# Recognition of a helical TetR/AcrR surface by a minibinder

A protein surface that mixes hydrocarbon with charge poses a double problem. A partner must cover the nonpolar side chains closely enough to displace water, while leaving each charged group either solvated or suitably paired. The largely helical site considered here, on a TetR/AcrR family transcriptional regulator from Rhodobacterales, is such a surface. Its partner is a 63-residue minibinder with three helices.

Target sequence: MTEDAQKDAAEPRRARGRPVAMDPGERRDRILSALDDLFREVGLAGMTMSAIARRAGMSKQTLYDIFQDRDSLFDAYLERRFALLHCQDVLEDDGAAFETRVRRLFRFDEPSEAWDLPIALLRLAIAEAEHHPRLASRCLENGPRTKQARLKRELDLAVARGELKIADTCAAAALLMDMLHLPMLEVLVSPRERPSTRDWEQRFNYGLSTFLSAVS

Starting binder sequence: MRFTLEDMLNLSPELLDRIFARRREARRKVATGTGAERRAGRRYLRESDEFLEFLLERYARYA

Predicted complex (target, then binder):
Amino acid sequence: MTEDAQKDAAEPRRARGRPVAMDPGERRDRILSALDDLFREVGLAGMTMSAIARRAGMSKQTLYDIFQDRDSLFDAYLERRFALLHCQDVLEDDGAAFETRVRRLFRFDEPSEAWDLPIALLRLAIAEAEHHPRLASRCLENGPRTKQARLKRELDLAVARGELKIADTCAAAALLMDMLHLPMLEVLVSPRERPSTRDWEQRFNYGLSTFLSAVS
Amino acid sequence: MRFTLEDMLNLSPELLDRIFARRREARRKVATGTGAERRAGRRYLRESDEFLEFLLERYARYA
């Protein structure tokens, strides 16, 4: 691979007035990609709007045309970064069987420490519930109820494909959520005593096989 | 006090513990403090509400 070939393919200078001058989506993607590289090089303190614009090959004005401020840009970055980790949610339509897709939803392949932050966030929401009930209700809506709704969609798909026979997938999702999830009451009361990944996986497998025997 | 991109990238159980402790102090100041202390307490509660809601919207779906 020669630099001249890559330069010619990538250089926009030949494209004065060319119609493929970056569209808004392409500009957004270039900016977000620059953040990965920039963060590795300069850390958080060096990630100014000016540095981001320079790394993305844009003026600062062009960057502000796309993102109102640093917070909006960071929000889009996290959504893109977590969407790439959860591209597997999109890839769950790859024809995988119900059991495989449910395992992806519950993330057994994550290290135990990955749960430290979500558990701490839930404990904070509980501690704040009396004083700020809307914060607690948002925690439920954006966390466990979202996961339960995803589980219902997977059940609906499995029924539609003939993999499972379930009359009420809403009720089934609620039950299955309780059967498969970490024992959250115990975990939230005593987070240091939560089950090992091995113990949780054994519980998960038993719960799932029990459920499947009832609905297959 | 305004929450920043650095707070998001360094989010940790320890940061959440500090936020909780400061929210308790802020509530105490709102209830029993001077006018300046009450205003500072209300400001911190408002800013930390916004931060916690931002976190829950984005991170709860990964739990």

Nothing here rests on measurement; every structure and every effect on binding is computed. Each mutant is made from, and compared with, the best design so far, called the reference. Substitutions always refer to the binder.

## The C-terminal region, with positions in and after helix 1

E57D shortens an acidic side chain in helix 3, where Glu57 only grazes the target's Arg138 and Asn142. In the prediction, the mutant looks like a wash. Asp57 forms a salt bridge with Arg138 and a hydrogen bond to Asn142, but these may only repay the cost of taking polar groups out of water. The starting design remains the reference.

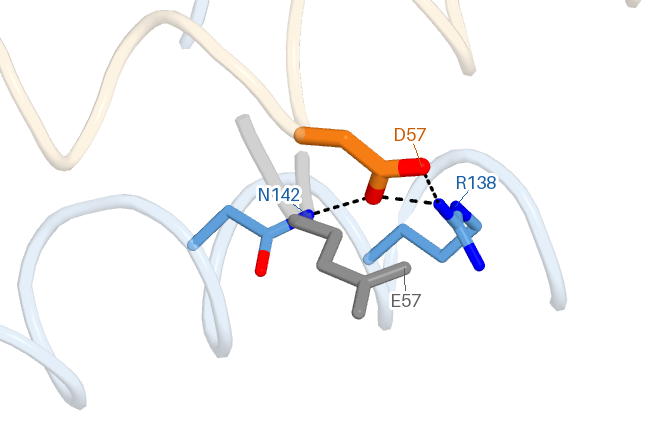
E57D is shown with the old side chain in gray, the new one in orange, and target residues Arg138 and Asn142 in blue. These views use one predicted model apiece and draw its polar contacts as dashes; the text counts only contacts that most of the models share.

M8V+R61Q alters both ends of the binder. Met8 in helix 1 rests against the target's Phe74 and Leu78, while Arg61 in the tail shares a backbone-to-backbone hydrogen bond with the target's Asn142. This binder is predicted to bind about as strongly as the reference. Its placement on the target is too uncertain to assign new contacts, and neither substitution is kept.

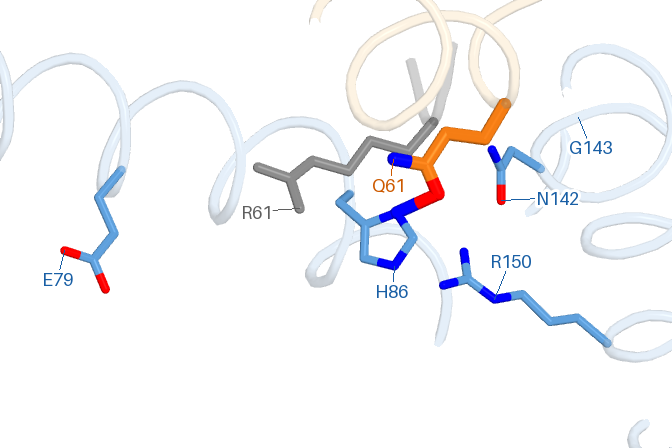
R61Q is shown with target residues Glu79, His86, Asn142, Gly143 and Arg150.

Y62V removes an aromatic ring from the tail, where it lies against the target's Phe82 and His86. The variant shows essentially unchanged predicted binding and is set aside. The modelled complex is again unreliable, so it offers no structural explanation.

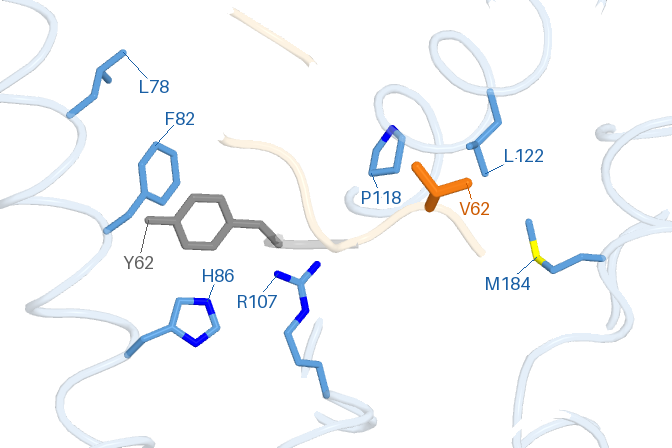
Y62V is laid onto the earlier design's pose, with target residues including Phe82, His86 and Pro118.

L11P+A60M changes the loop after helix 1 and the end of helix 3. Leu11 touches the target's Leu117, and Ala60 reaches only the target's Asn142. The mutant looks like a large improvement in predicted binding and becomes the reference. Pro11 keeps the Leu117 contact, while Met60 extends to the target's Pro118, Leu121, Leu122 and Gly143 as well as Asn142. The flexible methionine plausibly fills a nonpolar recess, and proline may stiffen the loop, but this comparison cannot divide the credit.

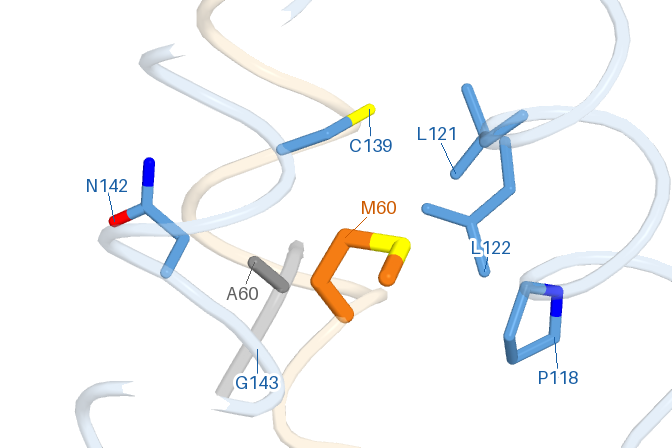
A60M is shown with target residues Pro118, Leu121, Leu122, Cys139, Asn142 and Gly143.

A63L enlarges the terminal residue, which in the new reference touches the target's Trp115. This binder is expected to bind more strongly, and the substitution is carried forward. Leu63 meets the target's Trp115, Pro118, His181 and Met184, and its backbone hydrogen-bonds to His181. Burial of more nonpolar surface is the likely benefit, although other contacts shift too. For example, the binder's Arg61 gains a salt bridge with the target's Asp89, and Met60 exchanges the target's Leu122 for Cys139.

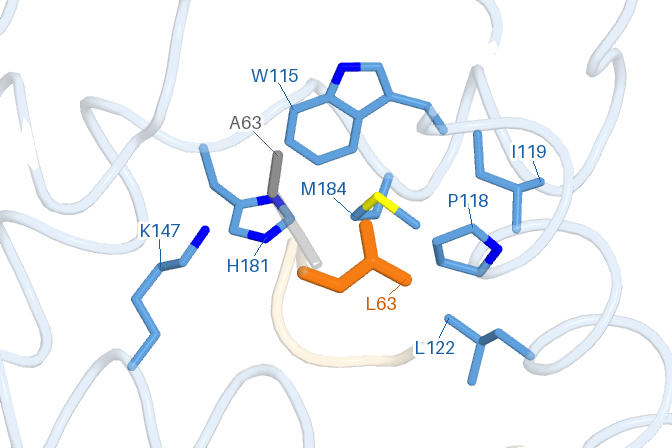
A63L is shown with the old binder laid onto the new pose, among target residues including Trp115, Pro118, His181 and Met184.

## The surface around target Glu128

R27K exchanges one cation for another in helix 2. Arg27 forms a salt bridge with the target's Glu128 and leans on its His131. The variant shows reduced predicted binding and is not kept. Lys27 preserves the salt bridge but loses His131, and the binder's Phe20 and Arg23 lose their close packing against Glu128. Despite some contacts gained elsewhere, charge alone appears not to replace the broad, flat guanidinium group.

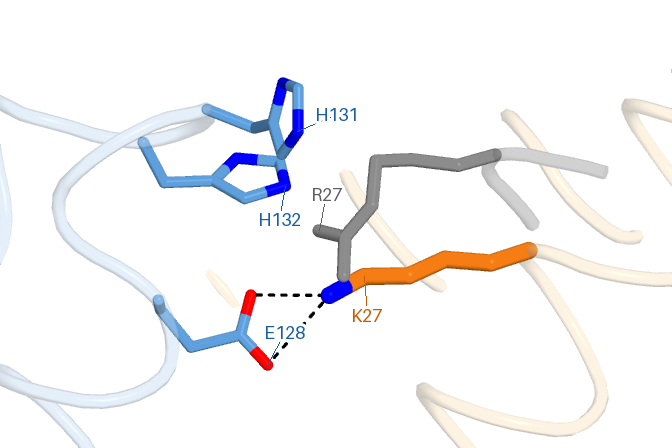
R27K is shown with target residues Glu128, His131 and His132.

L52W places a large aromatic group in helix 3, where Leu52 sits against the target's Leu124 and Leu135. In the prediction, this looks like a large step backward, and Leu52 stays. Trp52 retains both leucine contacts and adds the target's Glu128. The rigid indole may crowd a space suited to leucine or shield the carboxylate from water, but the contacts alone do not explain so large a loss.

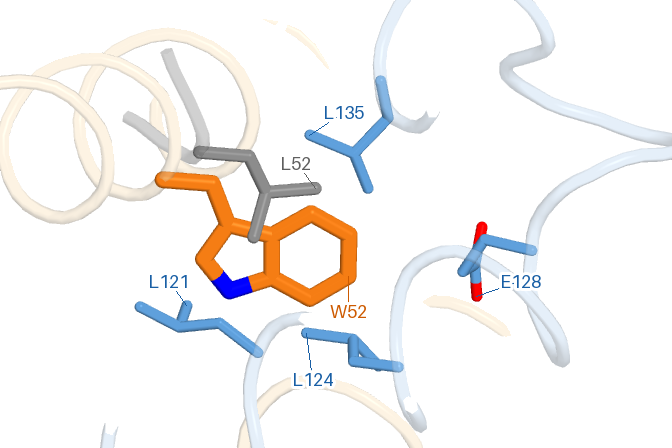
L52W is shown with target residues Leu121, Leu124, Glu128 and Leu135.

## Nonpolar patches and their polar borders

L63Q puts an amide at the terminus, where Leu63 contacts the target's Trp115, Pro118, His181 and Met184. This binder is predicted to bind more weakly than the reference and is dropped. Gln63 retains only Pro118, and the backbone hydrogen bond to His181 disappears. Since the two side chains are similar in size, the patch probably responds to nonpolar character and shape more than to bulk.

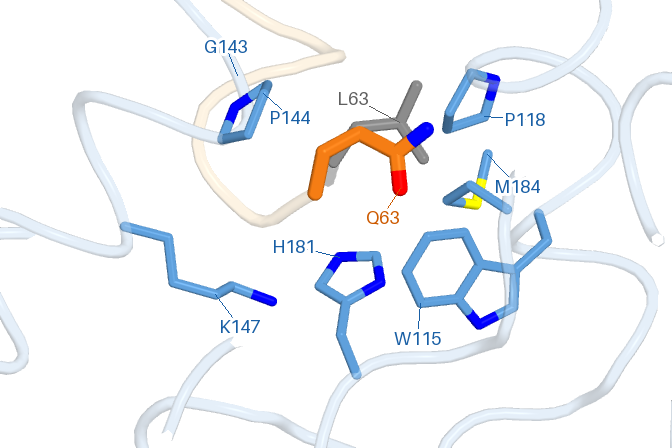
L63Q is shown with target residues including Trp115, Pro118, His181 and Met184.

L9V shortens a helix 1 side chain that rests on the target's Leu78. The variant shows about the same computed binding, so the reference stands. Val9 merely brushes the target's Tyr77 and Leu78, which suggests that close packing at this position contributes little.

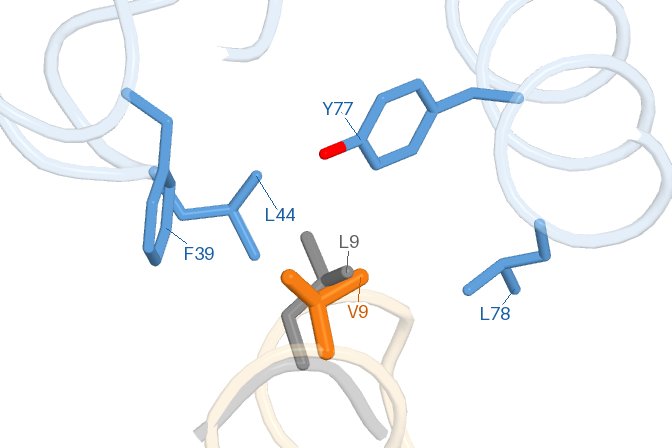
L9V is shown with target residues Phe39, Leu44, Tyr77 and Leu78.

R27H puts an imidazole in place of the arginine that engages the target's Glu128 and His131. The mutant looks like a step backward in predicted affinity, and Arg27 is retained. His27 still touches His131, but offers Glu128 a hydrogen bond instead of a salt bridge, as expected of a shorter, mostly neutral side chain. Lysine and histidine thus each preserve part of what arginine does, and the site seems to favor having the ion pair and the packing together.

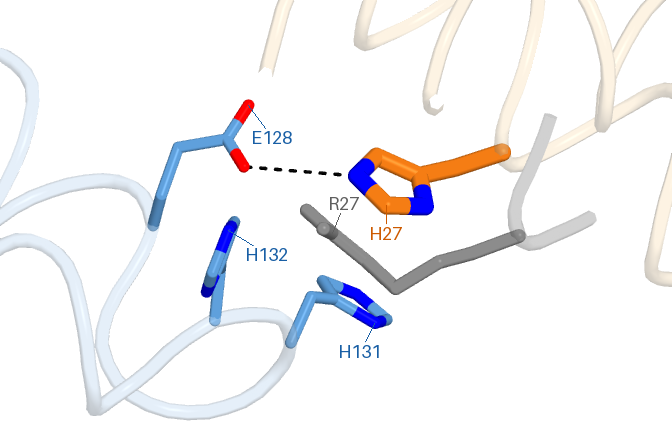
R27H is shown with target residues Glu128, His131 and His132.

M60A restores the starting residue at a position where methionine now contacts the target's Pro118, Leu121, Cys139 and Asn142. This binder is expected to bind more weakly than the reference and is not kept. Ala60 reaches only Asn142, and the binder's Leu63 trades the target's Met184 for Leu122. Because Pro11 is still present, the comparison isolates a contribution from Met60, probably through filling the recess. Whether Pro11 also helps remains unresolved.

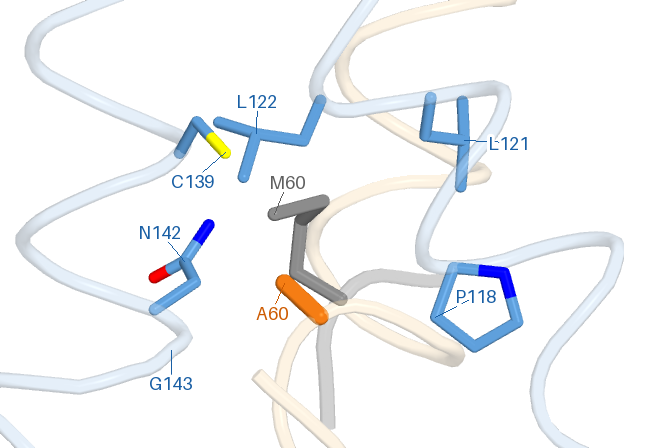
M60A is shown with target residues Pro118, Leu121, Leu122, Cys139, Asn142 and Gly143.

L9F introduces an aromatic ring where Leu9 meets the target's Leu78. The variant shows no clear change in predicted binding, and Leu9 stays. Phe9 spreads across the target's Phe39, Tyr77 and Leu78. With both a smaller and a larger nonpolar residue tolerated, the position appears insensitive to the amount of surface covered.

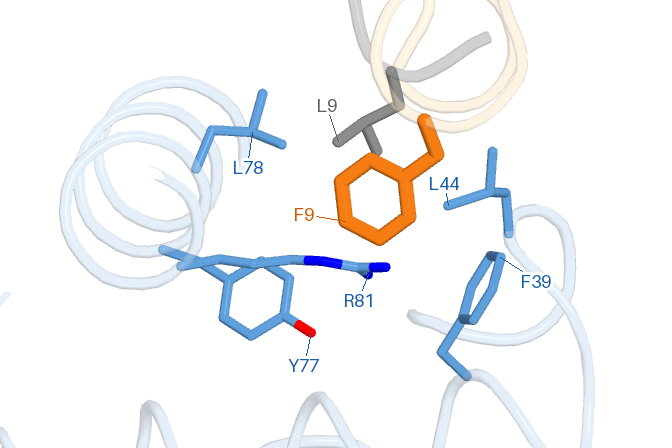
L9F is shown with target residues Phe39, Leu44, Tyr77, Leu78 and Arg81.

## Along the target helix bearing Leu117 and Leu121

P13Y changes the start of helix 2, where Pro13 fits against the target's Asp116 and Ala120. In the model, the mutant looks like a severe setback, and it is discarded. Tyr13 touches the same two residues, while at distant positions the binder's Leu5 and Tyr62 lose the target's Leu78 and Trp115, respectively. Proline is compact and well suited to the first turn of a helix, so a bulky replacement may disturb both the local backbone and the seating of the binder.

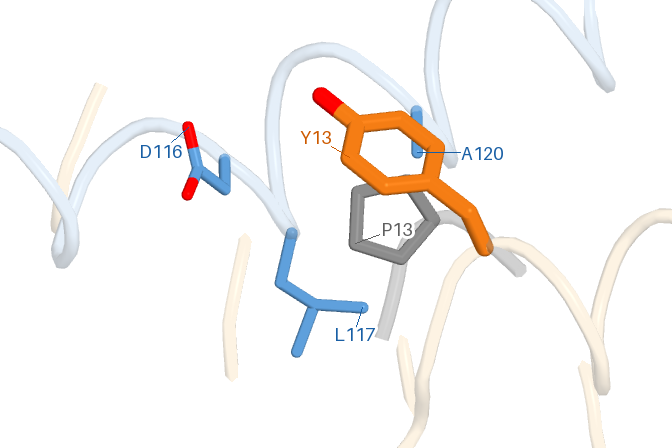
P13Y is shown with target residues Asp116, Leu117 and Ala120.

Y59L replaces a helix 3 ring that lies against the target's Phe82 and Leu117. This binder is computed to bind more weakly than the reference, which keeps Tyr59. Leu59 holds on to Leu117 and gains the target's Leu121, but gives up Phe82. The reach or flat face of the ring may supply something that hydrophobicity alone does not.

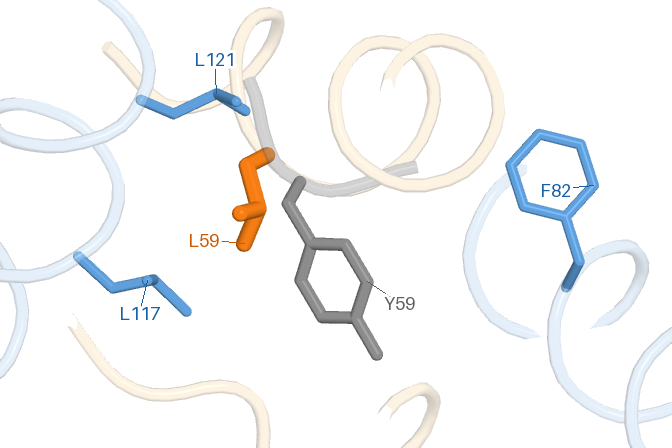
Y59L is shown with target residues Phe82, Leu117 and Leu121.

M60S puts a small hydroxyl-bearing residue where Met60 nestles among the target's Pro118, Leu121, Cys139 and Asn142. The variant shows reduced binding in the prediction and is not carried forward. Ser60 makes only glancing contact with the target's Arg138, Cys139, Asn142 and Gly143, and the binder's Leu63 again exchanges the target's Met184 for Leu122. The resemblance to the alanine mutant points to lost nonpolar reach as the common cause.

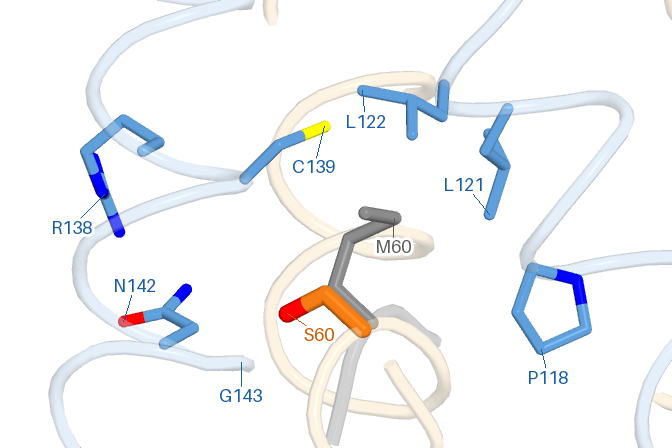
M60S is shown with target residues including Pro118, Leu121, Arg138, Cys139 and Asn142.

## The flanks of the interface and the middle of helix 3

L5R+E53H adds a charge to helix 1 and removes one from helix 3. Leu5 contacts the target's Leu44, Phe74 and Leu78, and Glu53 forms a salt bridge with the target's Arg138. The mutant looks like a draw in predicted affinity, and neither substitution is kept. Arg5 finds no stable partner, while His53 stays against Arg138 without the ion pair. Neither original interaction seems indispensable, although opposing effects could cancel, and a new hydrogen bond from the binder's Asp49 to the target's His132 may compensate.

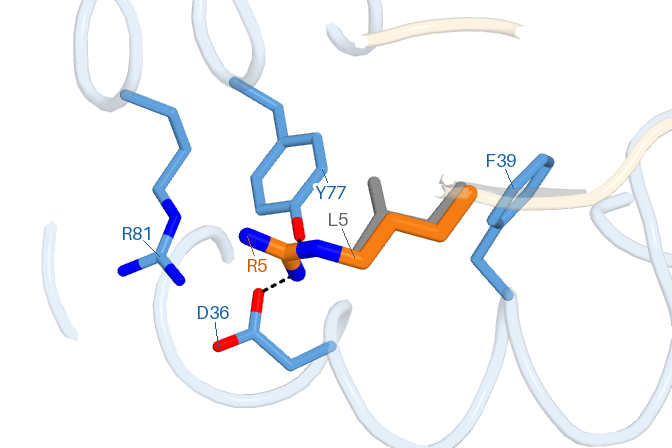
L5R is shown with the old binder laid onto the new pose, alongside target residues Asp36, Phe39, Tyr77 and Arg81.

R23N removes a helix 2 arginine that forms a salt bridge with the target's Glu128 and a hydrogen bond to its His132. This binder is predicted to bind about as strongly as the reference, which is unchanged. Asn23 scarcely reaches Glu128, but the binder's Asp49 picks up a hydrogen bond to His132. With Arg27 still available to pair with Glu128, Arg23 may be largely redundant.

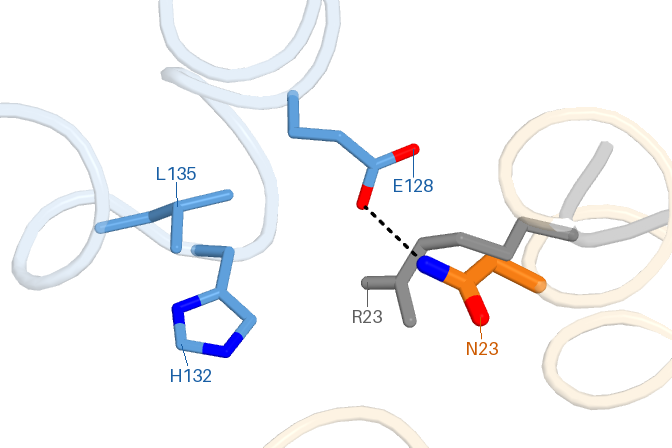
R23N is shown with target residues Glu128, His132 and Leu135.

L56A trims a helix 3 side chain that contacts the target's Leu121, Leu135 and Cys139. The variant shows improved predicted binding and becomes the reference. Ala56 sits against the target's Arg138 and Cys139. Elsewhere, the binder's Glu53 gains a hydrogen bond to the target's His132, Asp49 gains a backbone hydrogen bond with the same histidine, and the binder's Leu16 reaches the target's Leu124. A smaller residue may let the helices settle together more favorably, and alanine's strong helical preference could also help.

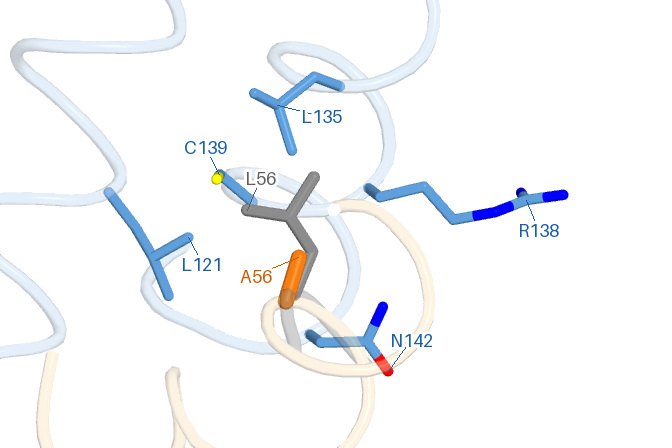
L56A is shown with target residues Leu121, Leu135, Arg138, Cys139 and Asn142.

## The interface as a whole

The best design carries L11P+L56A+A60M+A63L. It is predicted to bind far better than the starting design, and its interface is modelled with confidence.

Final binder sequence: MRFTLEDMLNPSPELLDRIFARRREARRKVATGTGAERRAGRRYLRESDEFLEFLAERYMRYL

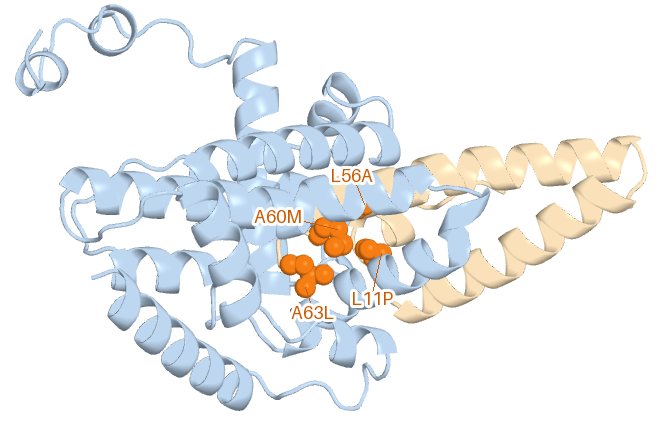
The final complex is shown with the target in pale blue, the binder in pale orange, and the side chains that differ from the start as orange spheres.

The predictions favor a binder that anchors its C-terminal end with substantial nonpolar side chains. Methionine at position 60 reaches the target's Pro118, Leu121, Leu122 and Cys139, and leucine at 63 covers the target patch around Trp115, His181 and Met184. Small residues at 60, and alanine or glutamine at 63, are disfavored. Beside them, position 59 prefers tyrosine to leucine.

Elsewhere, the predictions favor restraint in size: proline at 13 against the target's Asp116 and Ala120, leucine at 52 against its Leu124 and Leu135, and alanine at 56 against its Arg138 and Cys139. Large aromatic residues at 13 and 52 are the substitutions most to be avoided. Proline at 11 is compatible with this arrangement, though its own contribution is unknown.

Among the polar positions, the clearest predicted preference is for arginine at 27, which both pairs with the target's Glu128 and lies against its His131. Binder positions 9, 23 and 57 tolerate the replacements tried, as do 5 and 53 when changed together. Overall, the predictions favor side chains matched in size and polarity to the space they face, and an added contact is no guarantee of a gain.